A minibinder against a lipoprotein, one design at a time

A tryptophan, followed by a glutamine and an arginine, sat in a loop between two strands of the target, a protein identified simply as Lipoprotein. The sequence used may represent only one domain of it.

Target sequence: MKKIALLTVLLALSGCVQVDDYREVVKTPAPAGLAGYWQSQGPQSEMVSPEAIATLVVTPEGDTLDCRQWQRVIALPGKLTQRSDDWYNVTNKRDVYSVEREGDTLEYAGMTMKRVERPTQECADYLQKNPLETKLP

Starting minibinder, 64 residues: DELVEALRRFFLENADYFDFYDRMQREHPEVFQRFLRSLKNGEFSPKEQRRVNWFLLFYPPDDQ

Structure prediction before any mutation:
């Protein structure tokens, strides 16, 4: 049985892991301090774009929005879920991204984010047209 | 494939040319898809990988 080799390959691809069926993802309420708006700080690098901005919205009930803007907006609703002591966002395109708090910052999808009081106008416009089931105040 | 490699090099050196990529996707879809797959399957430095990851959200390759 080559379970160890297969598991090693799956672990090596964990940054690109997908769930089989988004409808079966168990949505988990956010732990204290995670609900709110989180936004990438400044340009990601010269290699991405100075104008690329990522916003992650997390509701207390665990609804999420992964909102990326780079000349246009791609916004993906999702579900916050927990496995053991680790937290994840699963988007409606079935992609899995780890979510990790470090003090007053959040590590998400390879980005360091800080809490902000409101999303970008572009992401707010998306939310107005496509409200999450649980709204943030 | 010389055209795919030229596109890859242009992509790594230039940030905000979405109108050009849209045109390539529309007018040369087979070449553009080979380019996208080369990005998905390629090896990049950490900074380059971040751009690739962001770009492929906006231009996902057809193959799953």
């Amino acid at each position: 049985m080559k379970k160890i080799a297969l598991l090693t390959v799956l672990l090596a691809l964990s940054g690109c892991v997908q769930v089989d069926d988004y409808r079966e993802v168990v949505k988990t309420p956010a732990p204290a301090g995670l609900a709110g708006y989180w936004q990438s700080q400044g340009p990601q690098s010269e290699m991405v774009s100075p104008e690329a901005i990522a916003t992650l919205v997390v509701t207390p009930e665990g609804d999420t929005l992964d909102c990326r803007q780079w000349q246009r907006v791609i916004a993906l609703p999702g579900k916050l879920t927990q496995r053991s002591d680790d937290w994840y966002n699963v988007t409606n395109k079935r992609d899995v991204y780890s979510v990790e708090r470090e003090g007053d910052t959040l590590e998400y999808a390879g980005m360091t984010m800080k809490r902000v009081e409101r999303p970008t106008q572009e992401c707010a416009d998306y939310l107005q047209k496509n409200p999450l089931e649980t709204k943030l105040p | 494939d010389e055209l795919v490699e030229a596109l890859r090099r242009f992509f790594l050196e230039n940030a905000d040319y979405f109108d050009f990529y849209d045109r390539m996707q529309r007018e040369h879809p087979e070449v553009f898809q080979r380019f996208l797959r080369s990005l998905k399957n390629g090896e990049f430095s950490p900074k380059e990988q971040r751009r690739v990851n962001w770009f492929l959200l906006f231009y996902p390759p057809d193959d799953q």

Every structure here was computed, and every effect on binding is an estimate that no experiment has checked. Each design was made by swapping residues in the best binder so far, called the reference, and was then compared with it. The starting design was the first reference. It could not be placed reliably on the target, so what its residues touched was unknown.

The first design made the swap W54->Y in the binder's fourth helix. The result was predicted to be a worse binder. Tyrosine kept an aromatic ring while offering less surface than tryptophan, but with neither binder securely placed, no contact could account for the decline.

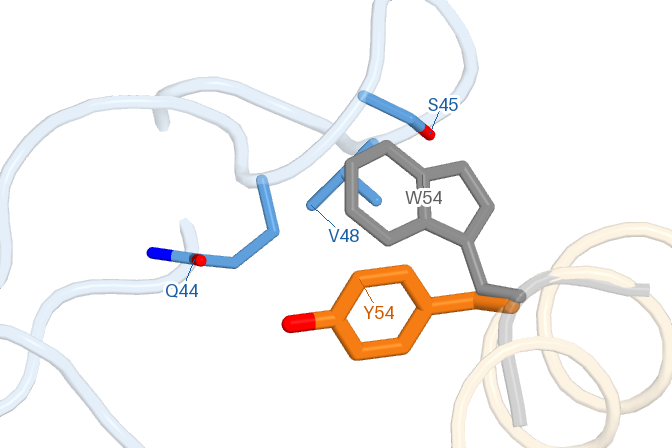
W54->Y near target Q44, S45 and V48, with the old binder laid onto the new pose, the old side chain gray, the new one orange and target residues blue. Throughout, dashed lines are the polar contacts of just the one model drawn; the discussion ignores those that don't recur across predictions.

F18->Y added a hydroxyl to a ring in the binder's second helix, while K47->Q removed a positive charge from the fourth. This variant gave a predicted loss of affinity. Its position on the target was uncertain, and the effects of the two swaps could not be separated.

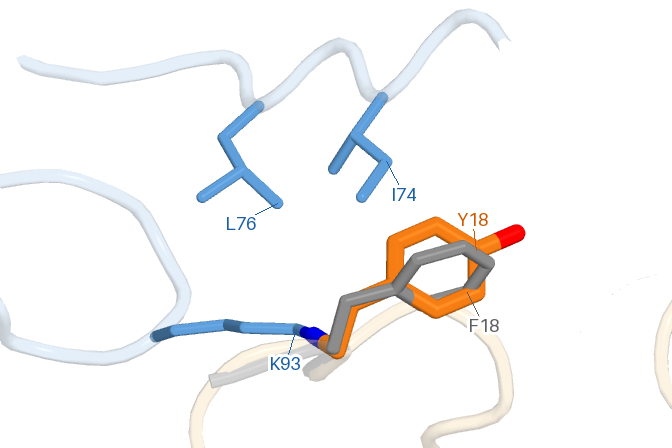
F18->Y near target I74, L76 and K93, with the old binder laid onto the new pose.

D16->A took an acid out of one binder loop, and Y59->E put an acid in place of an aromatic ring in another. The pair was flagged for an expected drop in affinity. No dependable arrangement of the complex emerged to show why.

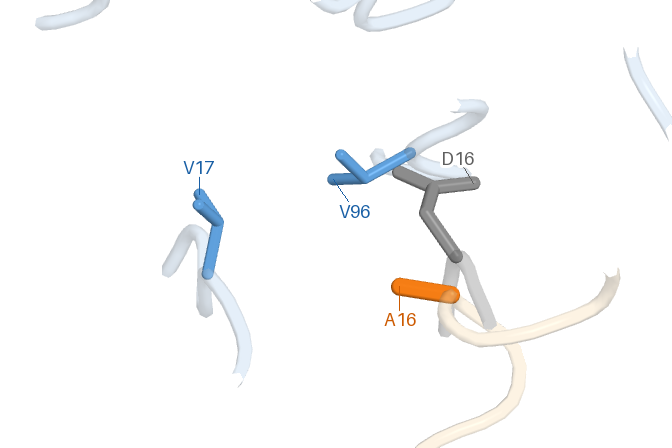
D16->A near target V17 and V96, with the old binder laid onto the new pose.

F55->L exchanged a flat ring in the binder's fourth helix for a branched aliphatic side chain. The modeled outcome was a weaker binder. The position stayed hydrophobic, so size or shape may have mattered, although there were no trustworthy contacts to support that reading.

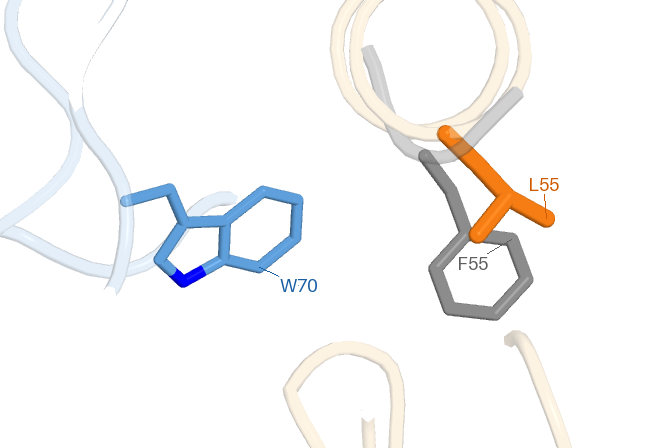
F55->L near target W70.

L12->W enlarged a side chain in the binder's first helix and was combined with W54->Y. Predicted affinity fell for this variant, which again lacked a settled placement. Both designs with tyrosine at position 54 had thus fared poorly, but the separate effect of the new tryptophan was unknown.

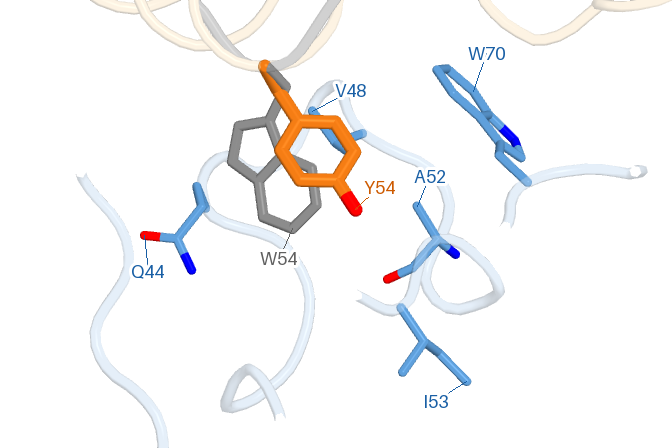
W54->Y near target Q44, V48, A52, I53 and W70, with the old binder laid onto the new pose.

Y17->A and F18->S replaced neighboring aromatic residues with small ones where a binder loop entered the second helix. The calculation signaled a loss of affinity. Removing so much nonpolar surface could have affected either the fold or the interface, and the uncertain complex did not distinguish the two.

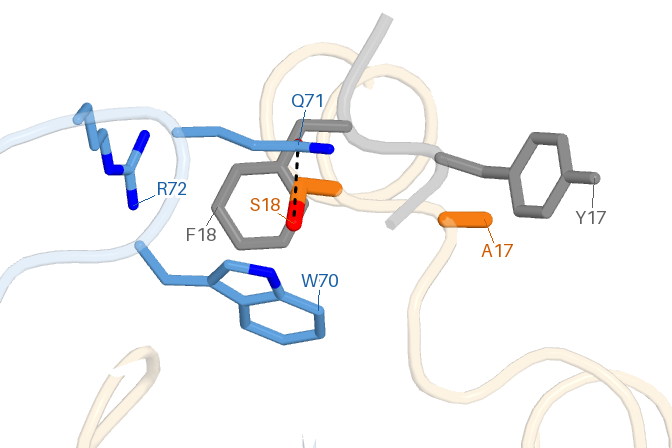
Y17->A and F18->S near target W70, Q71 and R72.

A15->L added bulk to a binder loop, and F55->Y added a hydroxyl in the fourth helix. Together they made essentially no change in predicted binding. The binder still had no clear seat on the target, and the starting design remained the reference.

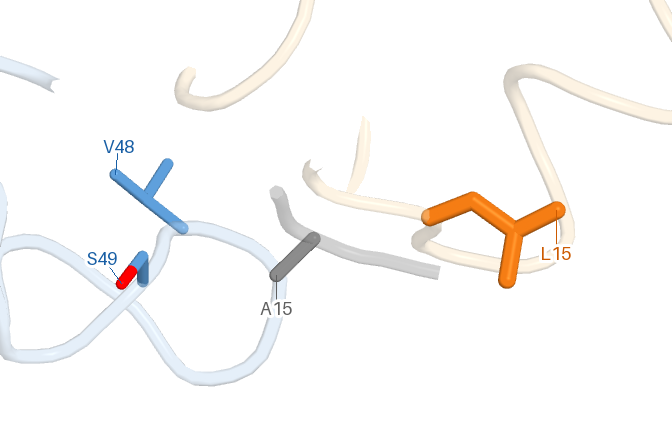
A15->L near target V48 and S49.

K40->R kept a positive charge in the binder's third helix, while R51->A cut a long, charged side chain in the fourth down to a methyl group. This variant brought a predicted gain in affinity and became the reference. The complex now had a credible geometry, in which A51 lay against the target's M47 and R40 made no lasting contact with the target. A small nonpolar residue plausibly suited the greasy methionine, though this design alone could not assign the credit.

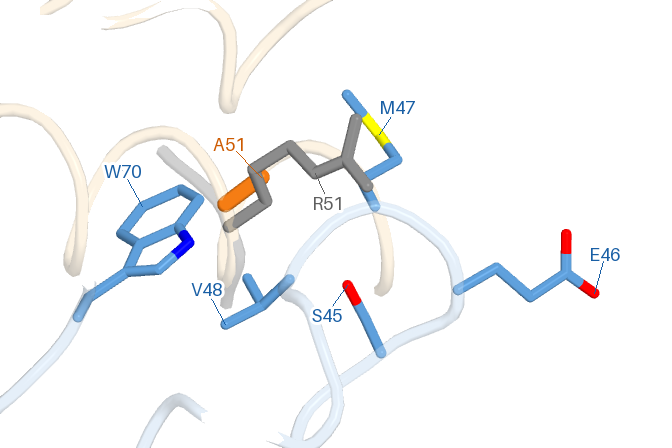
R51->A near target S45, E46, M47, V48 and W70.

D16->L and D22->E altered two of the binder's acids. D16 had rested on the target's W70 and hydrogen bonded through its backbone to the target's Q71, while D22, in the second helix, had formed a salt bridge with the target's R72. The prediction flagged a large loss of affinity, and the binder could no longer be placed with confidence. Leucine may have disturbed the loop's shape, or the longer glutamate may have fitted the salt bridge poorly.

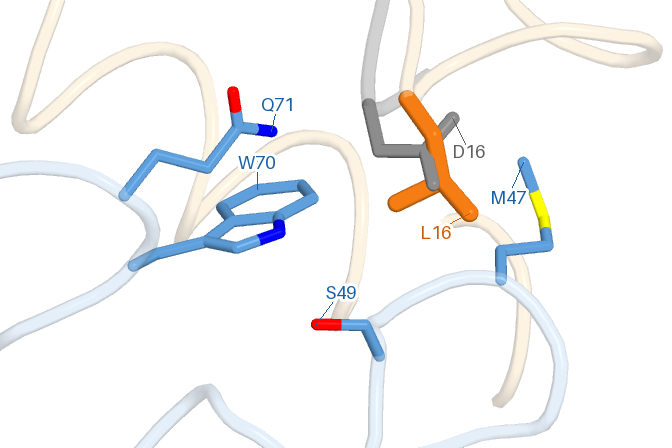
D16->L near target M47, S49, W70 and Q71, with the variant laid onto the earlier design's pose.

A51->R restored the binder's original arginine where alanine had touched the target's M47, leaving R40 in place. It made a worse binder in the model. The arginine still met M47 and even hydrogen bonded to its backbone. Elsewhere, binder D16 gained a hydrogen bond to target W70, and binder K47 replaced binder E48 against the methionine. This reversal isolated the value of alanine, and suggested that the extra hydrogen bonds did not repay the cost of fitting a bulky charge beside a nonpolar surface.

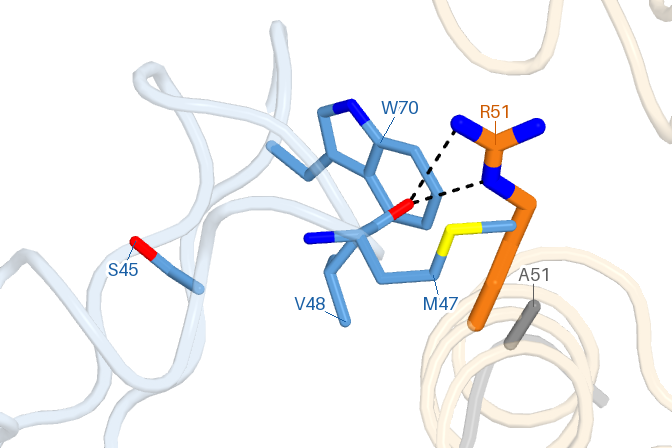
A51->R near target S45, M47, V48 and W70.

L57->F changed a leucine in the binder's fourth helix that had touched only the target's R68. The variant showed higher predicted affinity and was adopted as the reference. Phenylalanine reached across the target's strands to D66, R68, I74 and L76, although binder A15 lost touch with target W70. The broader ring probably covered the hydrophobic patch of I74 and L76 that leucine had been unable to reach.

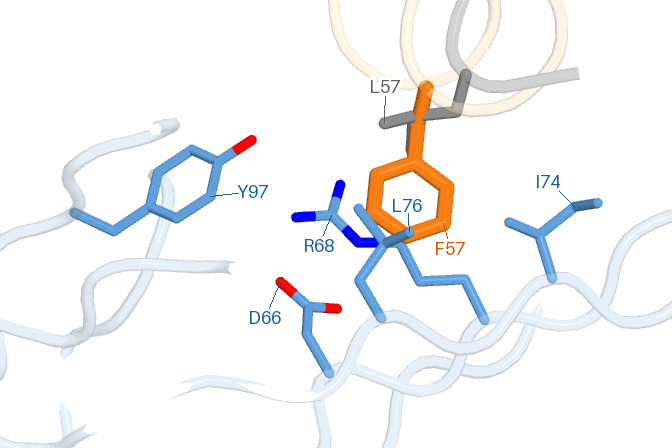
L57->F near target D66, R68, I74, L76 and Y97.

F18->L and R50->S shortened two interface side chains. The binder's F18 had lain along target W70, Q71 and R72. Its R50 had touched target Q44 and S45 and hydrogen bonded to the target backbone at Q44 and G110. The pair registered as roughly neutral for computed affinity and was not kept. L18 no longer reached R72, and S50 retained only the bond to Q44. New contacts may have compensated: binder A15 and F55 met target M47 and W70, respectively, and binder Y59 hydrogen bonded to target R72.

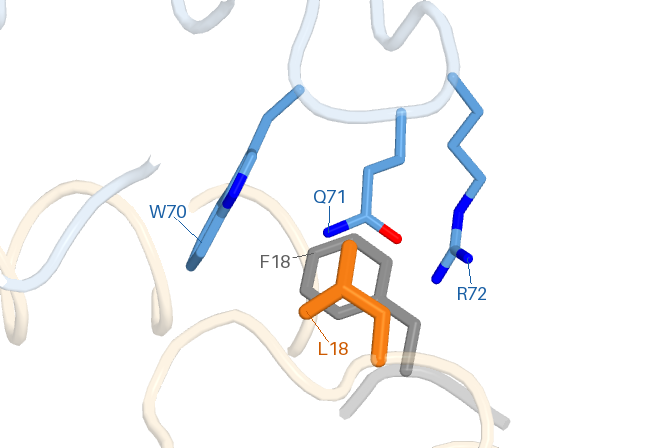
F18->L near target W70, Q71 and R72.

V52->I added a carbon to a residue of the binder's fourth helix that had no consistent contact with the target. The result was a better binder by prediction, and the new reference. Isoleucine did not engage the target either. Binder A15 gained contact with target M47, while binder E48 and R50 drew away from target M47 and S45, respectively. These shifts did not explain the gain, which may have come from better packing within the binder.

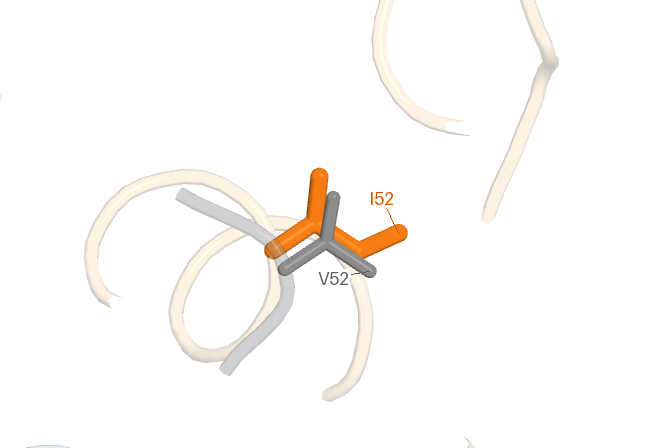
V52->I, with no target residue close enough to be drawn.

F57->L was paired with Y59->F. The binder's F57 had spanned target D66, R68, I74 and L76, whereas its Y59 had only grazed target R72. This variant lost predicted affinity. Leucine retreated to R68 alone, and F59 grazed R72 much as before. Binder W54 parted from target M111, and binder E48 replaced A15 against target M47. The smaller side chain at 57 was the likelier cause, given the earlier single swap there, though the missing hydroxyl may have contributed.

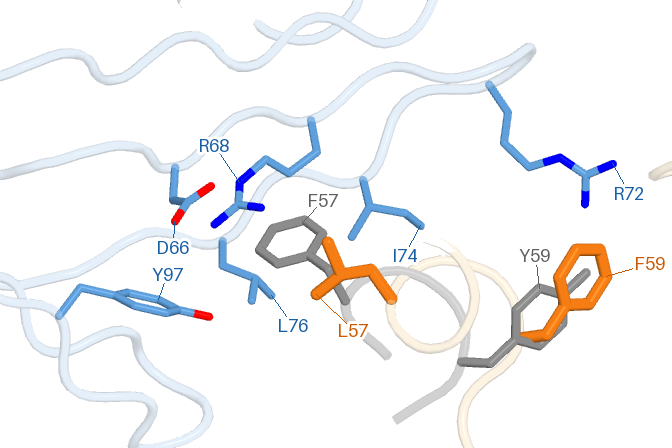
F57->L and Y59->F near target D66, R68, R72, I74, L76 and Y97.

K47->D and E48->Q changed the charges near the start of the binder's fourth helix. K47 had lain against the target's E46 in a salt bridge and made a backbone hydrogen bond to the target's S45, while E48 had just brushed the target's M47. The calculation pointed to an affinity gain, and both swaps passed into the reference.

D47 kept the backbone bond, nestled against S45 and E46, and added hydrogen bonds to S45 and the backbone of E46. Q48 settled onto M47, and binder A15 and F55 both met target W70. The closer fit to this target loop apparently outweighed trading a salt bridge for neighboring negative charges, perhaps because water screens charges at a protein's surface. Neither swap was tested alone.

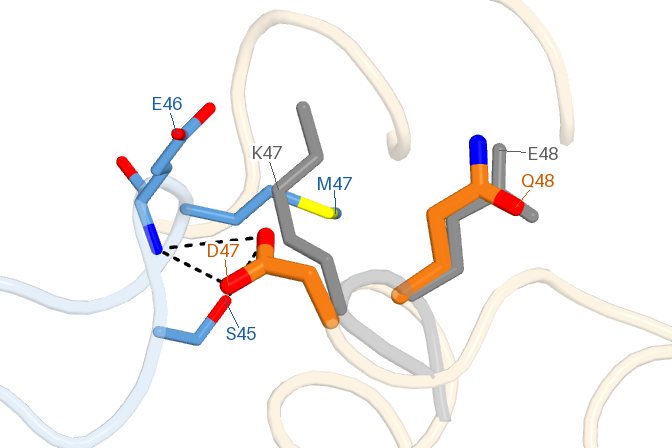
K47->D and E48->Q near target S45, E46 and M47.

A15->S added a hydroxyl to a binder loop residue that had touched the target's M47 and W70. Modeled binding was about unchanged, and the reference kept alanine. Serine stayed against M47 and hydrogen bonded to its backbone, but neither it nor binder F55 now touched W70, and binder Y59 lost a hydrogen bond to target R72. The gains and losses seemed to cancel.

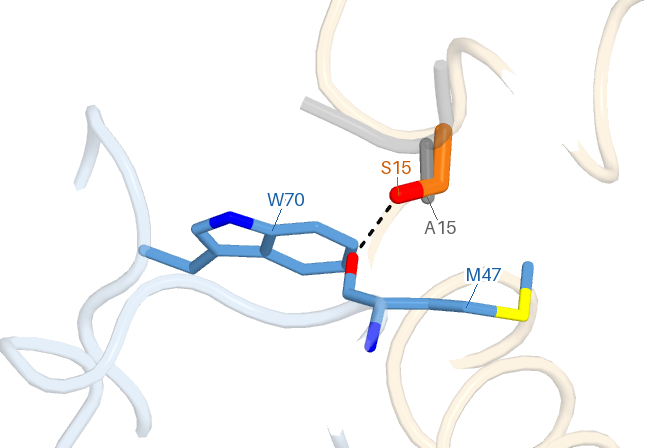
A15->S near target M47 and W70.

Y59->D and Q64->L altered the binder's tail, where Y59 had hydrogen bonded to the target's R72 and Q64 had leaned on the target's Q18. The variant suffered a large predicted loss of affinity and had no reliable placement. Although aspartate can pair with arginine, it lacks tyrosine's reach and ring surface, which may have mattered here. The terminal leucine could also have been responsible.

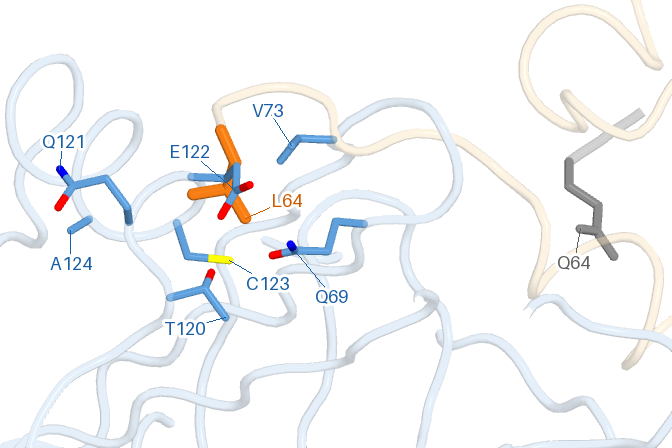
Q64->L near target Q69, V73 and T120 through A124, with the variant laid onto the earlier design's pose.

F11->H put a smaller, polar ring in the binder's first helix, where phenylalanine had pressed against the target's M47. The swap was flagged for a steep fall in expected affinity. Histidine still touched M47 and also reached target V48, but binder A15, F55 and Y59 lost their respective contacts with target M47, W70 and R72. A polar ring probably suited the methionine poorly and unsettled the packing around it.

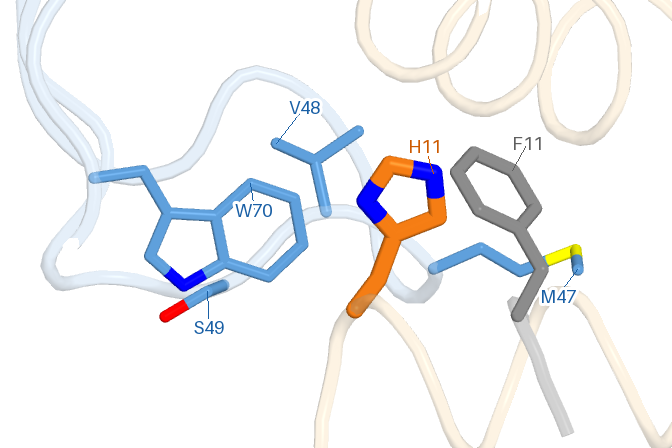
F11->H near target M47, V48, S49 and W70, with the old binder laid onto the new pose.

The best design overall carried K40->R, K47->D, E48->Q, R51->A, V52->I and L57->F. It was predicted to bind far better than the starting design, through a confidently modeled interface.

Final sequence: DELVEALRRFFLENADYFDFYDRMQREHPEVFQRFLRSLRNGEFSPDQQRAINWFLFFYPPDDQ

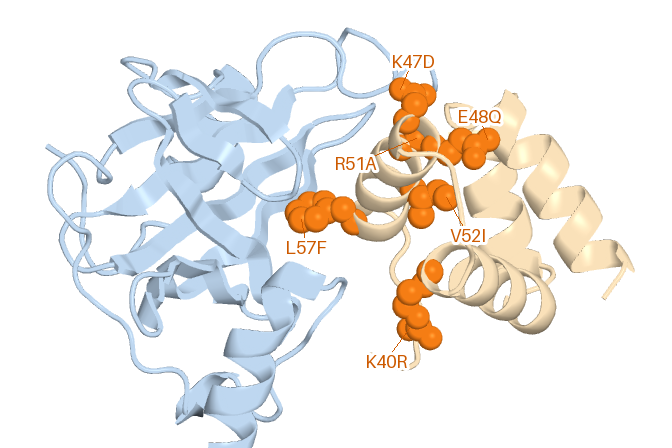
The whole final complex, with the target pale blue, the binder pale orange and the side chains that differ from the start shown as orange spheres.

The predictions favored aromatic cover for the target's W70 and the strands beside it, supplied mainly by the binder's fourth helix. Binder W54 lay among target Q44, A52, I53, A54, R68, W70 and M111, and binder F18, F55 and F58 also gathered around W70. At binder position 57, phenylalanine, which reached target I74 and L76, was preferred to leucine. Around the target's M47, the favored binder offered nonpolar F11 and L12, a small residue at 15 and alanine at 51. Its polar contacts came from the backbone of D16 at target Q71, from D22 and Y59 at target R72, and from D47, introduced with Q48, at target S45 and E46. Away from the interface, isoleucine was preferred to valine at 52.

The predictions disfavored histidine at binder position 11, arginine at 51 and, in the starting design, tyrosine at 54 or leucine at 55. The paired swaps at 16 and 22, and at 59 and 64, were especially costly. Overall, a close nonpolar fit appeared to be a better guide to predicted affinity than the presence of any single hydrogen bond or salt bridge.